User: A glutamate on one helix of the target, a MarR family transcriptional regulator from Alphaproteobacteria, sits cupped in a loop of this antibody Fv. What else holds the pair together?

Target: MRPFGLTNGQLSLMMALNRSEPPAIGRLAPFLGMDPSTLTAAVKPLSRRGLLVVEPDPDDGRSRLLRITPEGVSLLREAAEAWREAHAELDSALPAGLPAELRDGLALLADLP

Starting Fv, numbered sequentially along each chain: VH: DVQLQESGPSLVKPSQTLSLTCSVTGDSITSGAWSWIRKFPGNRLEYMGYVGPGGSTNYNPSLKSRISITRDTSKNQYYLDLNSVTTEDTATYYCANLVYGYWGQGTLVTVSA VL: DIVLTQSPATLSVTPGNSVSLSCRASQSDSSFSHWYQQKSHESPRLLIKYNSQRASGIPSRFRGRGRGTRFRLSINSVETEDFGMYFCQQASPDYRTFGGGTKLEIK

The two are predicted to dock like this:
Amino acid sequence: MRPFGLTNGQLSLMMALNRSEPPAIGRLAPFLGMDPSTLTAAVKPLSRRGLLVVEPDPDDGRSRLLRITPEGVSLLREAAEAWREAHAELDSALPAGLPAELRDGLALLADLP
Amino acid sequence: DVQLQESGPSLVKPSQTLSLTCSVTGDSITSGAWSWIRKFPGNRLEYMGYVGPGGSTNYNPSLKSRISITRDTSKNQYYLDLNSVTTEDTATYYCANLVYGYWGQGTLVTVSA
Amino acid sequence: DIVLTQSPATLSVTPGNSVSLSCRASQSDSSFSHWYQQKSHESPRLLIKYNSQRASGIPSRFRGRGRGTRFRLSINSVETEDFGMYFCQQASPDYRTFGGGTKLEIK
Repeated sequence: MRPFGLTNGQLSLMMALNRSEPPAIGRLAPFLGMDPSTLTAAVKPLSRRGLLVVEPDPDDGRSRLLRITPEGVSLLREAAEAWREAHAELDSALPAGLPAELRDGLALLADLP
Repeated sequence: DVQLQESGPSLVKPSQTLSLTCSVTGDSITSGAWSWIRKFPGNRLEYMGYVGPGGSTNYNPSLKSRISITRDTSKNQYYLDLNSVTTEDTATYYCANLVYGYWGQGTLVTVSA
Repeated sequence: DIVLTQSPATLSVTPGNSVSLSCRASQSDSSFSHWYQQKSHESPRLLIKYNSQRASGIPSRFRGRGRGTRFRLSINSVETEDFGMYFCQQASPDYRTFGGGTKLEIK
């Protein structure tokens, strides 16, 4: 979502953090398909904006935990609302019935091996 | 340097609407969440609400029926309207960005007949 | 629905001594706490953010820590400029609330 100053990768990172247990960077990087250095570089701008914090793992001094902030969650909620509004506007601009059929067809294509 | 300055009337009669302006310089109000906080006589702080980078608002539930926070991005200002005030709304009102720790100087608003 | 209880309400200290201020939340919800200082006729000043991070320009004698529902602000070797009001604030996505404050005064 470019309107909120987030790349798609940053948005995916923040959505992955929206959970009750903060993940370690080392576990999160493979989950997102990133190497750890790429993830660390993506984290820095978000941390500077107060959207997440990096904390030492109290059980492992070499490990770092990522924790989304309340500001980060609030930004995700705004982004989700903007997405829903844009989606509704797109649906209203299409012929009746086409949005559902198009969505179904694209989902089937995305699932093919 | 980011600066926030509150402006508006210092005296409001009961049942009227209290309206304040926060003028922000040095940063865009679309960059994050911008808040209103008030301090009552006796040094109690109350968080009132914020407007987010996308224009969404979040309000203290105790004020939700009476409060409105709006913004004008072209003037880089955001606003507080508090309806149906009583003498219990007498307080010093602050605008703030709590993530970065920016606060205005505060403006005392007295509600009195 | 979260209530923050700060204690003590007033804390008298001789400069050079160390103090600890307490803030307790009524429930645990994976939120963060922040600490503010407010001197007479001044706006609040952010001291500690996200439980334990000092804000820019804050001296190292200020330290925060917290776990679960209990949060503390420590001031080592209190200086004369440290006297004033101290507020904790808890923030979650759905609410922000302030504690009732602790007045730090000269003994």

Model: All structures and binding outcomes here are computational estimates, not measurements. That glutamate is Glu78, hydrogen-bonded by VH Gly54, Gly55 and Ser56 of CDR-H2. Along the same target helix, Arg77 pairs with VL Asp94 and Glu71 with VL Arg96. VL Phe32 and VL Tyr50 lie against the target's Val53 and Thr69. This design is our first reference, and any variant that beats the reference takes its place.

User: In what direction, if any, would VL Asp94→Tyr move binding?

Model: Downward, by prediction. This CDR-L3 aspartate forms a salt bridge with target Arg77, whereas tyrosine only rests against it. Packing apparently cannot make up for the lost charge pair.

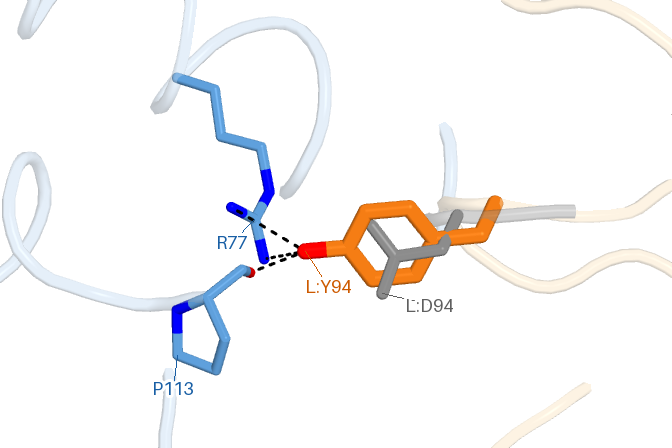
VL Asp94→Tyr, with the old side chain gray, the new one orange, and target Arg77 and Pro113 blue. Throughout, dashed lines are the polar contacts of just the one model drawn; the text counts only contacts that most of the models share.

User: Can the VL Ser92→Asn variant out-bind the reference?

Model: No, it is predicted to tie. Both side chains only graze target Pro70, so little seems to depend on this swap. VL Tyr50 adds packing against target Gly50, but the reference stands.

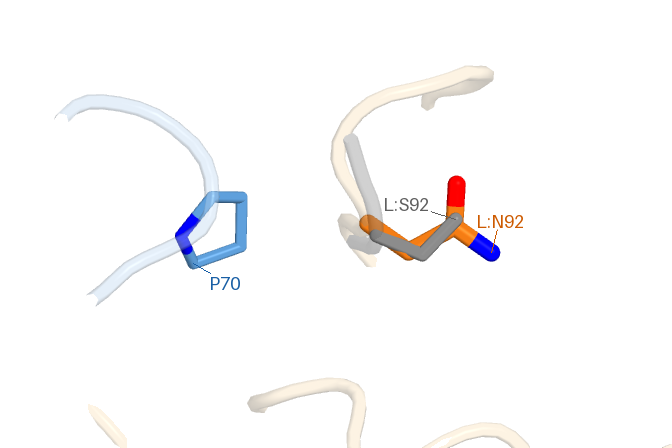
VL Ser92→Asn beside target Pro70.

User: Is VH Val99→Asn with VL Ser30→Val/Asp94→Asn deleterious?

Model: Yes, severely so in the model. Originally Val99 of CDR-H3 leans on target Glu71, Ser30 brushes Ser20 and Arg67, and Asp94 pairs with Arg77. The variant has no reliable pose from which to read new contacts. Neutralizing Asp94 may contribute, but no replacement can be singled out.

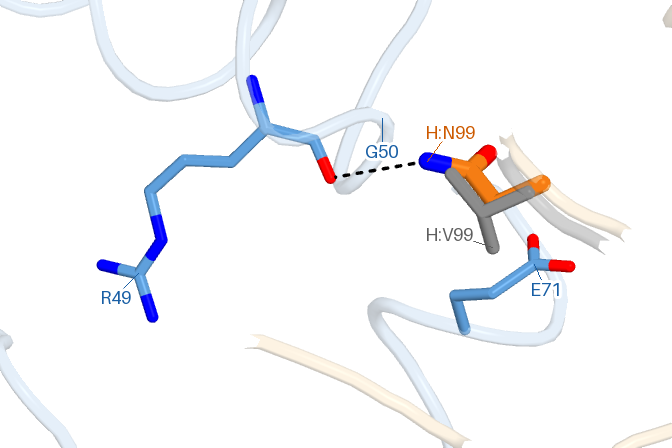
VH Val99→Asn with target Arg49, Gly50 and Glu71.

User: Is binding lower or higher after VL Ser30→Arg?

Model: Higher, as computed, so this becomes the reference. Where serine hardly reaches the target, arginine extends from CDR-L1 to hydrogen-bond with Asn18 and pack against Arg19. That grip on a target loop seems to outweigh both the nearby positive charge of Arg77 and the loss of the salt bridge from VL Arg96 to Glu71.

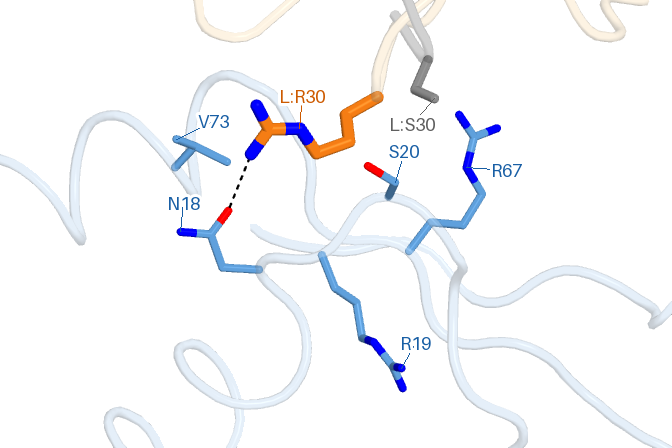
VL Ser30→Arg with target Asn18, Arg19, Ser20 and Arg67.

User: Would VH Tyr50→Phe/Pro53→Leu with VL Phe32→Ala hurt how the Fv sticks?

Model: Yes, it's predicted to hurt badly. VH Phe50 lacks the hydroxyl that bonded to target Ser74, and Leu53 packs on Leu75 instead of Glu78. The phenylalanine at VL 32 covered target Val53, Arg67, Thr69 and Pro70, of which alanine keeps only Pro70. Backbone hydrogen bonds to Glu78, Arg67 and Arg77 also go, while others form to Arg48 and Ser20. Removing the broad ring is a plausible cause, though not an isolated one.

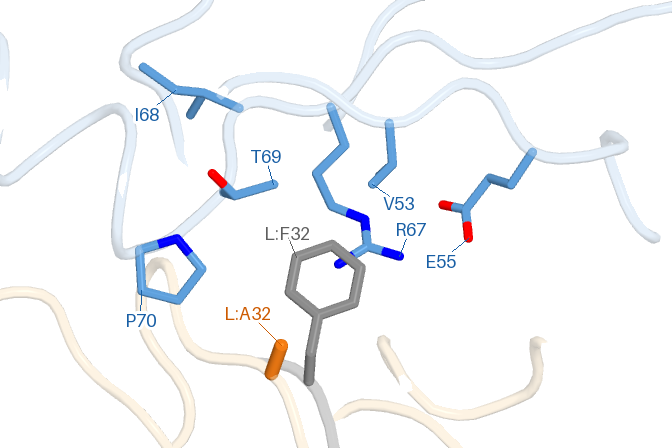
VL Phe32→Ala with target Val53, Arg67, Thr69 and Pro70.

User: Which way would VL Arg30→Tyr move binding?

Model: Downward, the model says. Tyrosine gives up target Asn18 and Arg19 to pack on Ser20 and bond to its backbone. VL Ser31 and Pro93 also lose their backbone bonds to target Arg67 and Arg77. Bulk alone seems insufficient here, and arginine's flexible reach probably matters.

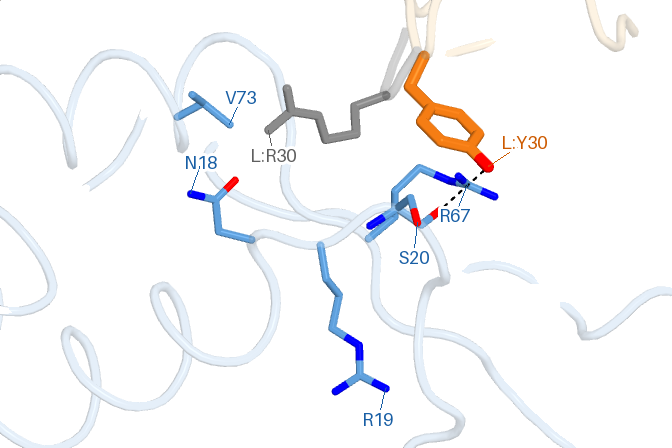
VL Arg30→Tyr with target Asn18, Arg19 and Ser20.

User: Can VH Tyr50→Met out-bind the reference?

Model: No, the prediction is a tie, and tyrosine stays. Methionine merely skims target Ser74, losing the hydrogen bond, while VL Arg96 regains its salt bridge with Glu71. Either the bond is dispensable or the two changes offset each other.

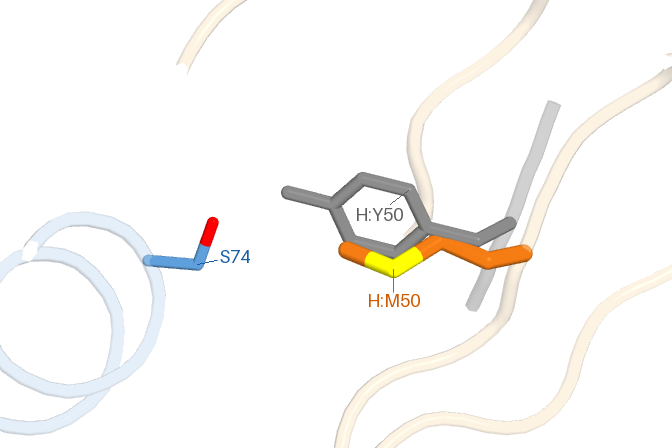
VH Tyr50→Met next to target Ser74.

User: Is VH Gly52→Pro with VL Ser92→Asn/Arg96→Thr deleterious?

Model: Yes, computed binding drops. Proline packs on target Glu78, which glycine only grazed, but VH Pro53 and Ser56 lose their packing there, and Ser56 a hydrogen bond too. Thr96 loses arginine's light touch on Pro70, Glu71 and Ser74. Asn92 still skims Pro70 and was neutral earlier, so suspicion falls on a distorted CDR-H2 or the shortened side chain at VL 96.

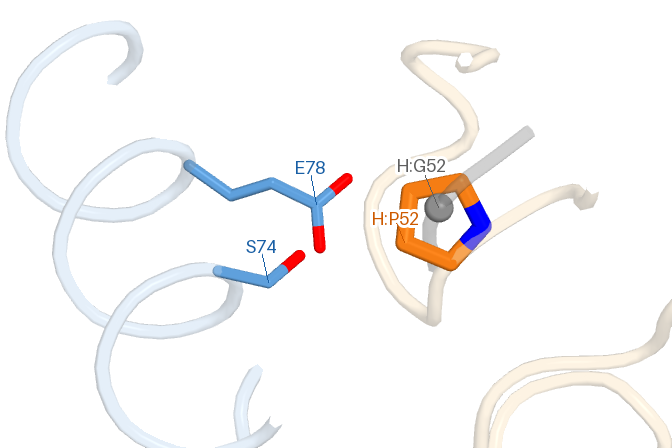
VH Gly52→Pro with target Ser74 and Glu78.

User: Is binding lower or higher after VL Arg30→Gly/Asn51→Asp/Arg96→Tyr?

Model: Far lower, by prediction, with no trustworthy pose. Glycine removes the side chain that held target Asn18 and Arg19. Asn51 was only lightly touching Glu55 and Arg67, as was Arg96 at Pro70, Glu71 and Ser74. Losing Arg30 is a reasonable suspect, but the effects cannot be separated.

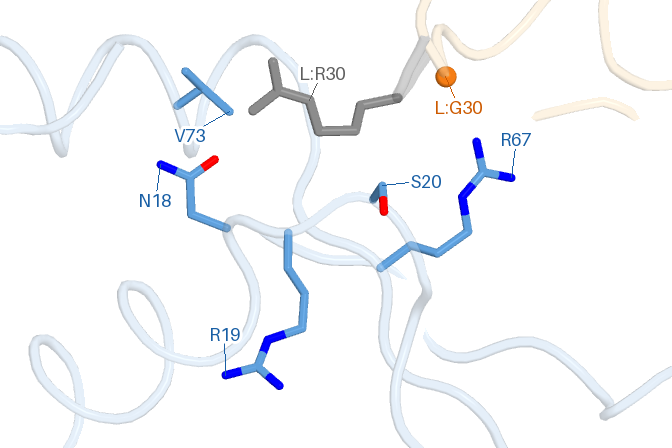
VL Arg30→Gly with target Asn18, Arg19 and Ser20.

User: Would VH Ser56→Val hurt the Fv's hold?

Model: No, likely no real effect in the model. Valine keeps serine's packing on target Glu78 but not its hydrogen bonds, and VL Arg96 again pairs with Glu71. The neighboring glycines may hold Glu78 well enough. The reference keeps serine.

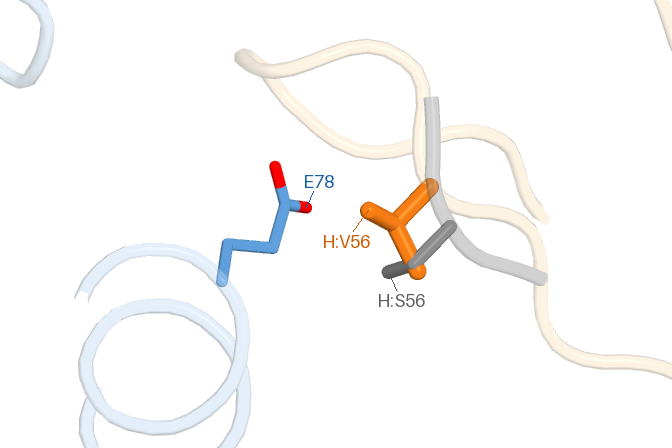
VH Ser56→Val against target Glu78.

User: Where would VH Gly52→Asp/Tyr100→Phe with VL Arg96→Lys move binding?

Model: Downward, as computed. Asp52 puts a negative charge beside target Glu78, which loses its packing with VH Pro53 and its bond to VH Gly55. Phe100 brushes Arg48 instead of Arg49, Lys96 only skims Glu71, and VL Tyr50 loses its bond to the Gly50 backbone. Repulsion at Glu78 is a plausible, unisolated explanation.

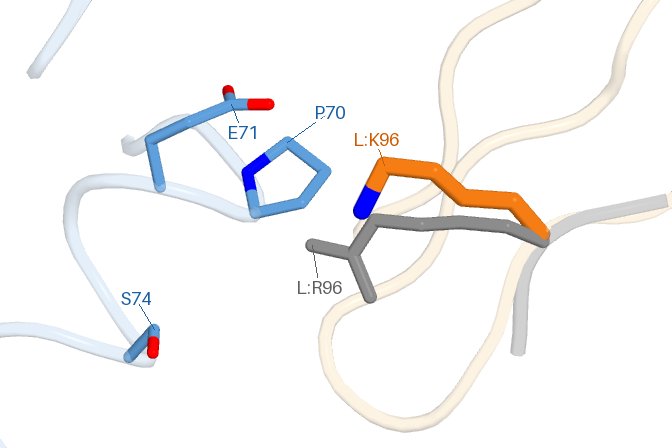
VL Arg96→Lys with target Pro70, Glu71 and Ser74.

User: Can VL Phe32→Asp/Tyr50→Val/Pro93→Arg out-bind the reference?

Model: No, it is predicted to fall far short, and its placement is uncertain. Both rings over target Val53 and Thr69 are gone, including the tyrosine that bonded to Gly50 and Glu71. So is the proline resting on Pro70 and Val73. Stripping this much nonpolar contact probably undermines the interface.

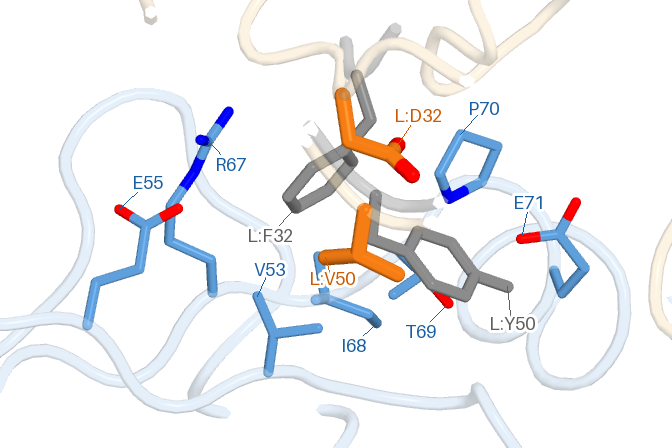
VL Phe32→Asp/Tyr50→Val laid onto the earlier design's pose, with target Val53, Thr69, Pro70 and Glu71.

User: Is VH Ala33→Gln with VL Asn51→Asp/Arg96→Tyr deleterious?

Model: No, it is predicted to be advantageous, and all three join the reference, alongside Arg30. Alanine had no lasting contact, but glutamine reaches from CDR-H1 to pack on target Glu71 and bond to Ser74. Asp51 turns a faint contact with Arg67 into a salt bridge, despite nearby Glu55. Tyr96 hydrogen-bonds to Glu71, which arginine only brushed, and VL Asp29 gains a bond to Ser20. The same two VL replacements fared badly with Gly30 and without Gln33, so their value may depend on context.

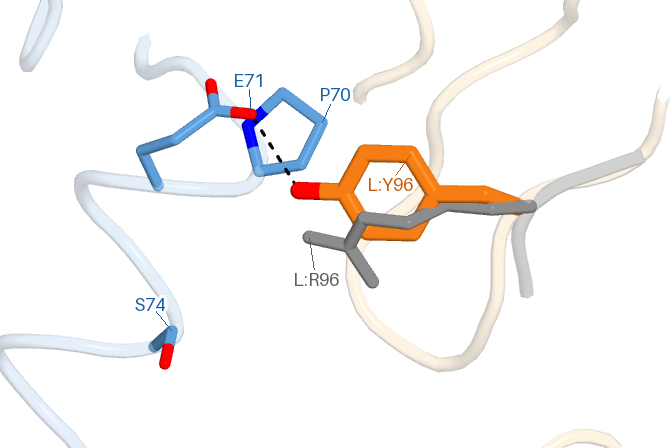
VL Arg96→Tyr with target Pro70, Glu71 and Ser74.

User: Is binding lower or higher after VH Tyr50→Val with VL Ser31→Ile/Tyr50→Trp?

Model: Much lower in the model, which finds no dependable pose. In the reference, VH Tyr50 bonds to target Ser74, Ser31 to Arg67 through the backbone, and VL Tyr50 to Gly50 and Glu71. Since VH 50 tolerated methionine, crowding by the larger VL side chains is one possibility.

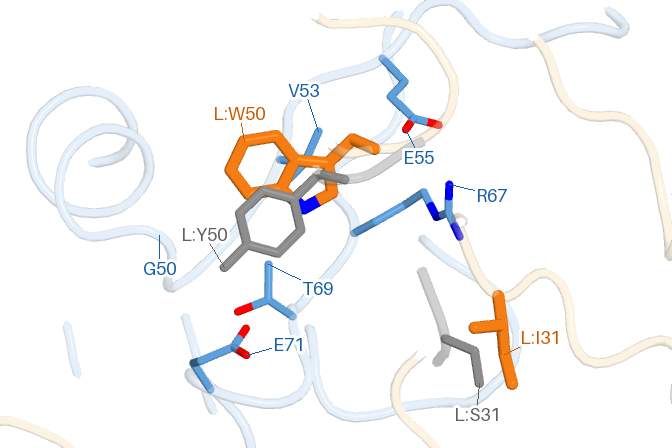
VL Tyr50→Trp/Ser31→Ile laid onto the earlier design's pose, with target Gly50, Val53, Arg67 and Glu71.

User: Would VH Pro53→Lys/Val99→His with VL Phe32→Lys hurt the Fv's grip?

Model: Yes, it's expected to hurt greatly, and no convincing pose emerges. The original residues pack on target Glu78, Glu71 and the patch around Val53, respectively. Lys32 would also bring positive charge toward target Arg67. Offering the glutamates basic partners apparently does not compensate, though the blame cannot be divided.

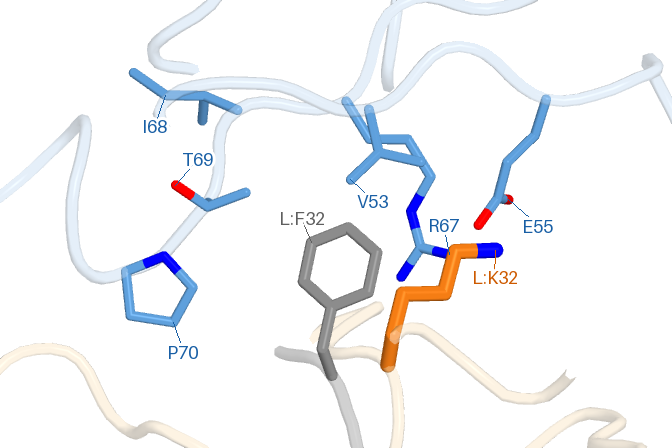
VL Phe32→Lys laid onto the earlier design's pose, with target Val53, Arg67, Thr69 and Pro70.

User: In what direction would VH Tyr100→His with VL Ser33→Leu/Ser92→Thr move binding?

Model: Upward, by prediction, making this the reference. His100 brushes target Arg48 rather than Arg49, VL 33 has no steady contact before or after, and Thr92 still only skims Pro70. VL Ala91 gains packing on Pro70 as VL Phe32 loses it, and VL Tyr50 drops its bond to Glu71. These contacts don't explain the gain.

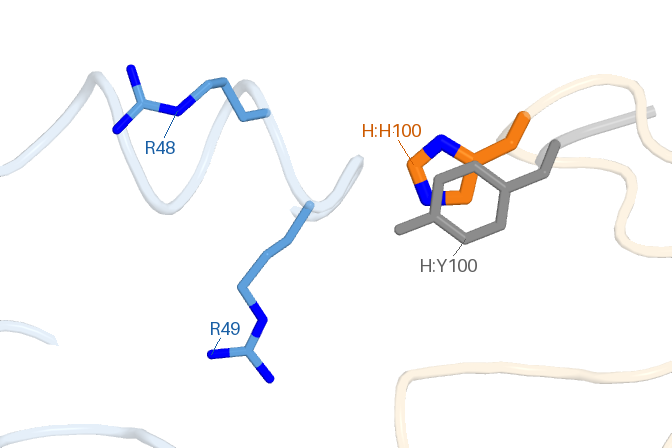
VH Tyr100→His with target Arg48 and Arg49.

User: Which design is best overall?

Model: That last one, which is predicted to bind far better than the start, with a confidently modelled interface. It carries VH Ala33→Gln/Tyr100→His and VL Ser30→Arg/Ser33→Leu/Asn51→Asp/Ser92→Thr/Arg96→Tyr.

Final Fv: VH: DVQLQESGPSLVKPSQTLSLTCSVTGDSITSGQWSWIRKFPGNRLEYMGYVGPGGSTNYNPSLKSRISITRDTSKNQYYLDLNSVTTEDTATYYCANLVHGYWGQGTLVTVSA VL: DIVLTQSPATLSVTPGNSVSLSCRASQSDRSFLHWYQQKSHESPRLLIKYDSQRASGIPSRFRGRGRGTRFRLSINSVETEDFGMYFCQQATPDYYTFGGGTKLEIK

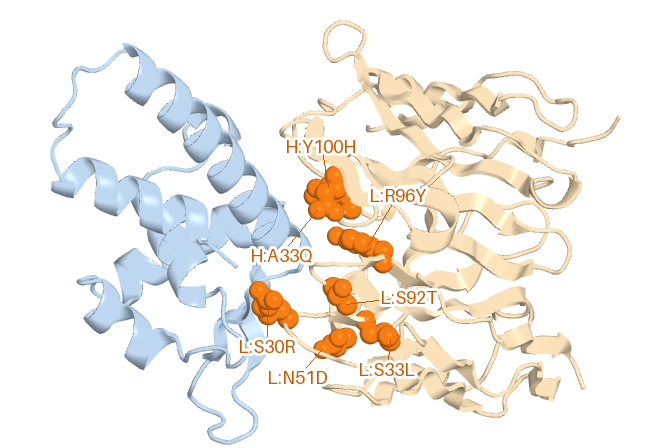
The whole final complex, with the target pale blue, the binder pale orange, and side chains that differ from the start as orange spheres.

User: So what does this target want from a binder?

Model: The predictions favor arginine at VL 30, reaching target Asn18 and Arg19, and aspartate at VL 94, facing Arg77. Single replacements support both. Combined replacements suggest keeping VL Phe32 and VL Tyr50 over Val53 and Thr69, VL Pro93 on Pro70 and Val73, and a glycine-rich CDR-H2 around Glu78. As a group, VH Gln33, VL Tyr96 and VL Asp51 are favored, giving hydrogen bonds to Ser74 and Glu71 and a countercharge for Arg67.

VH 50, VH 56 and VL 92 tolerate some change. The predictions advise against tyrosine at VL 30 or 94 and, more tentatively, against proline or an acid at VH 52 and small or charged side chains at VL 32.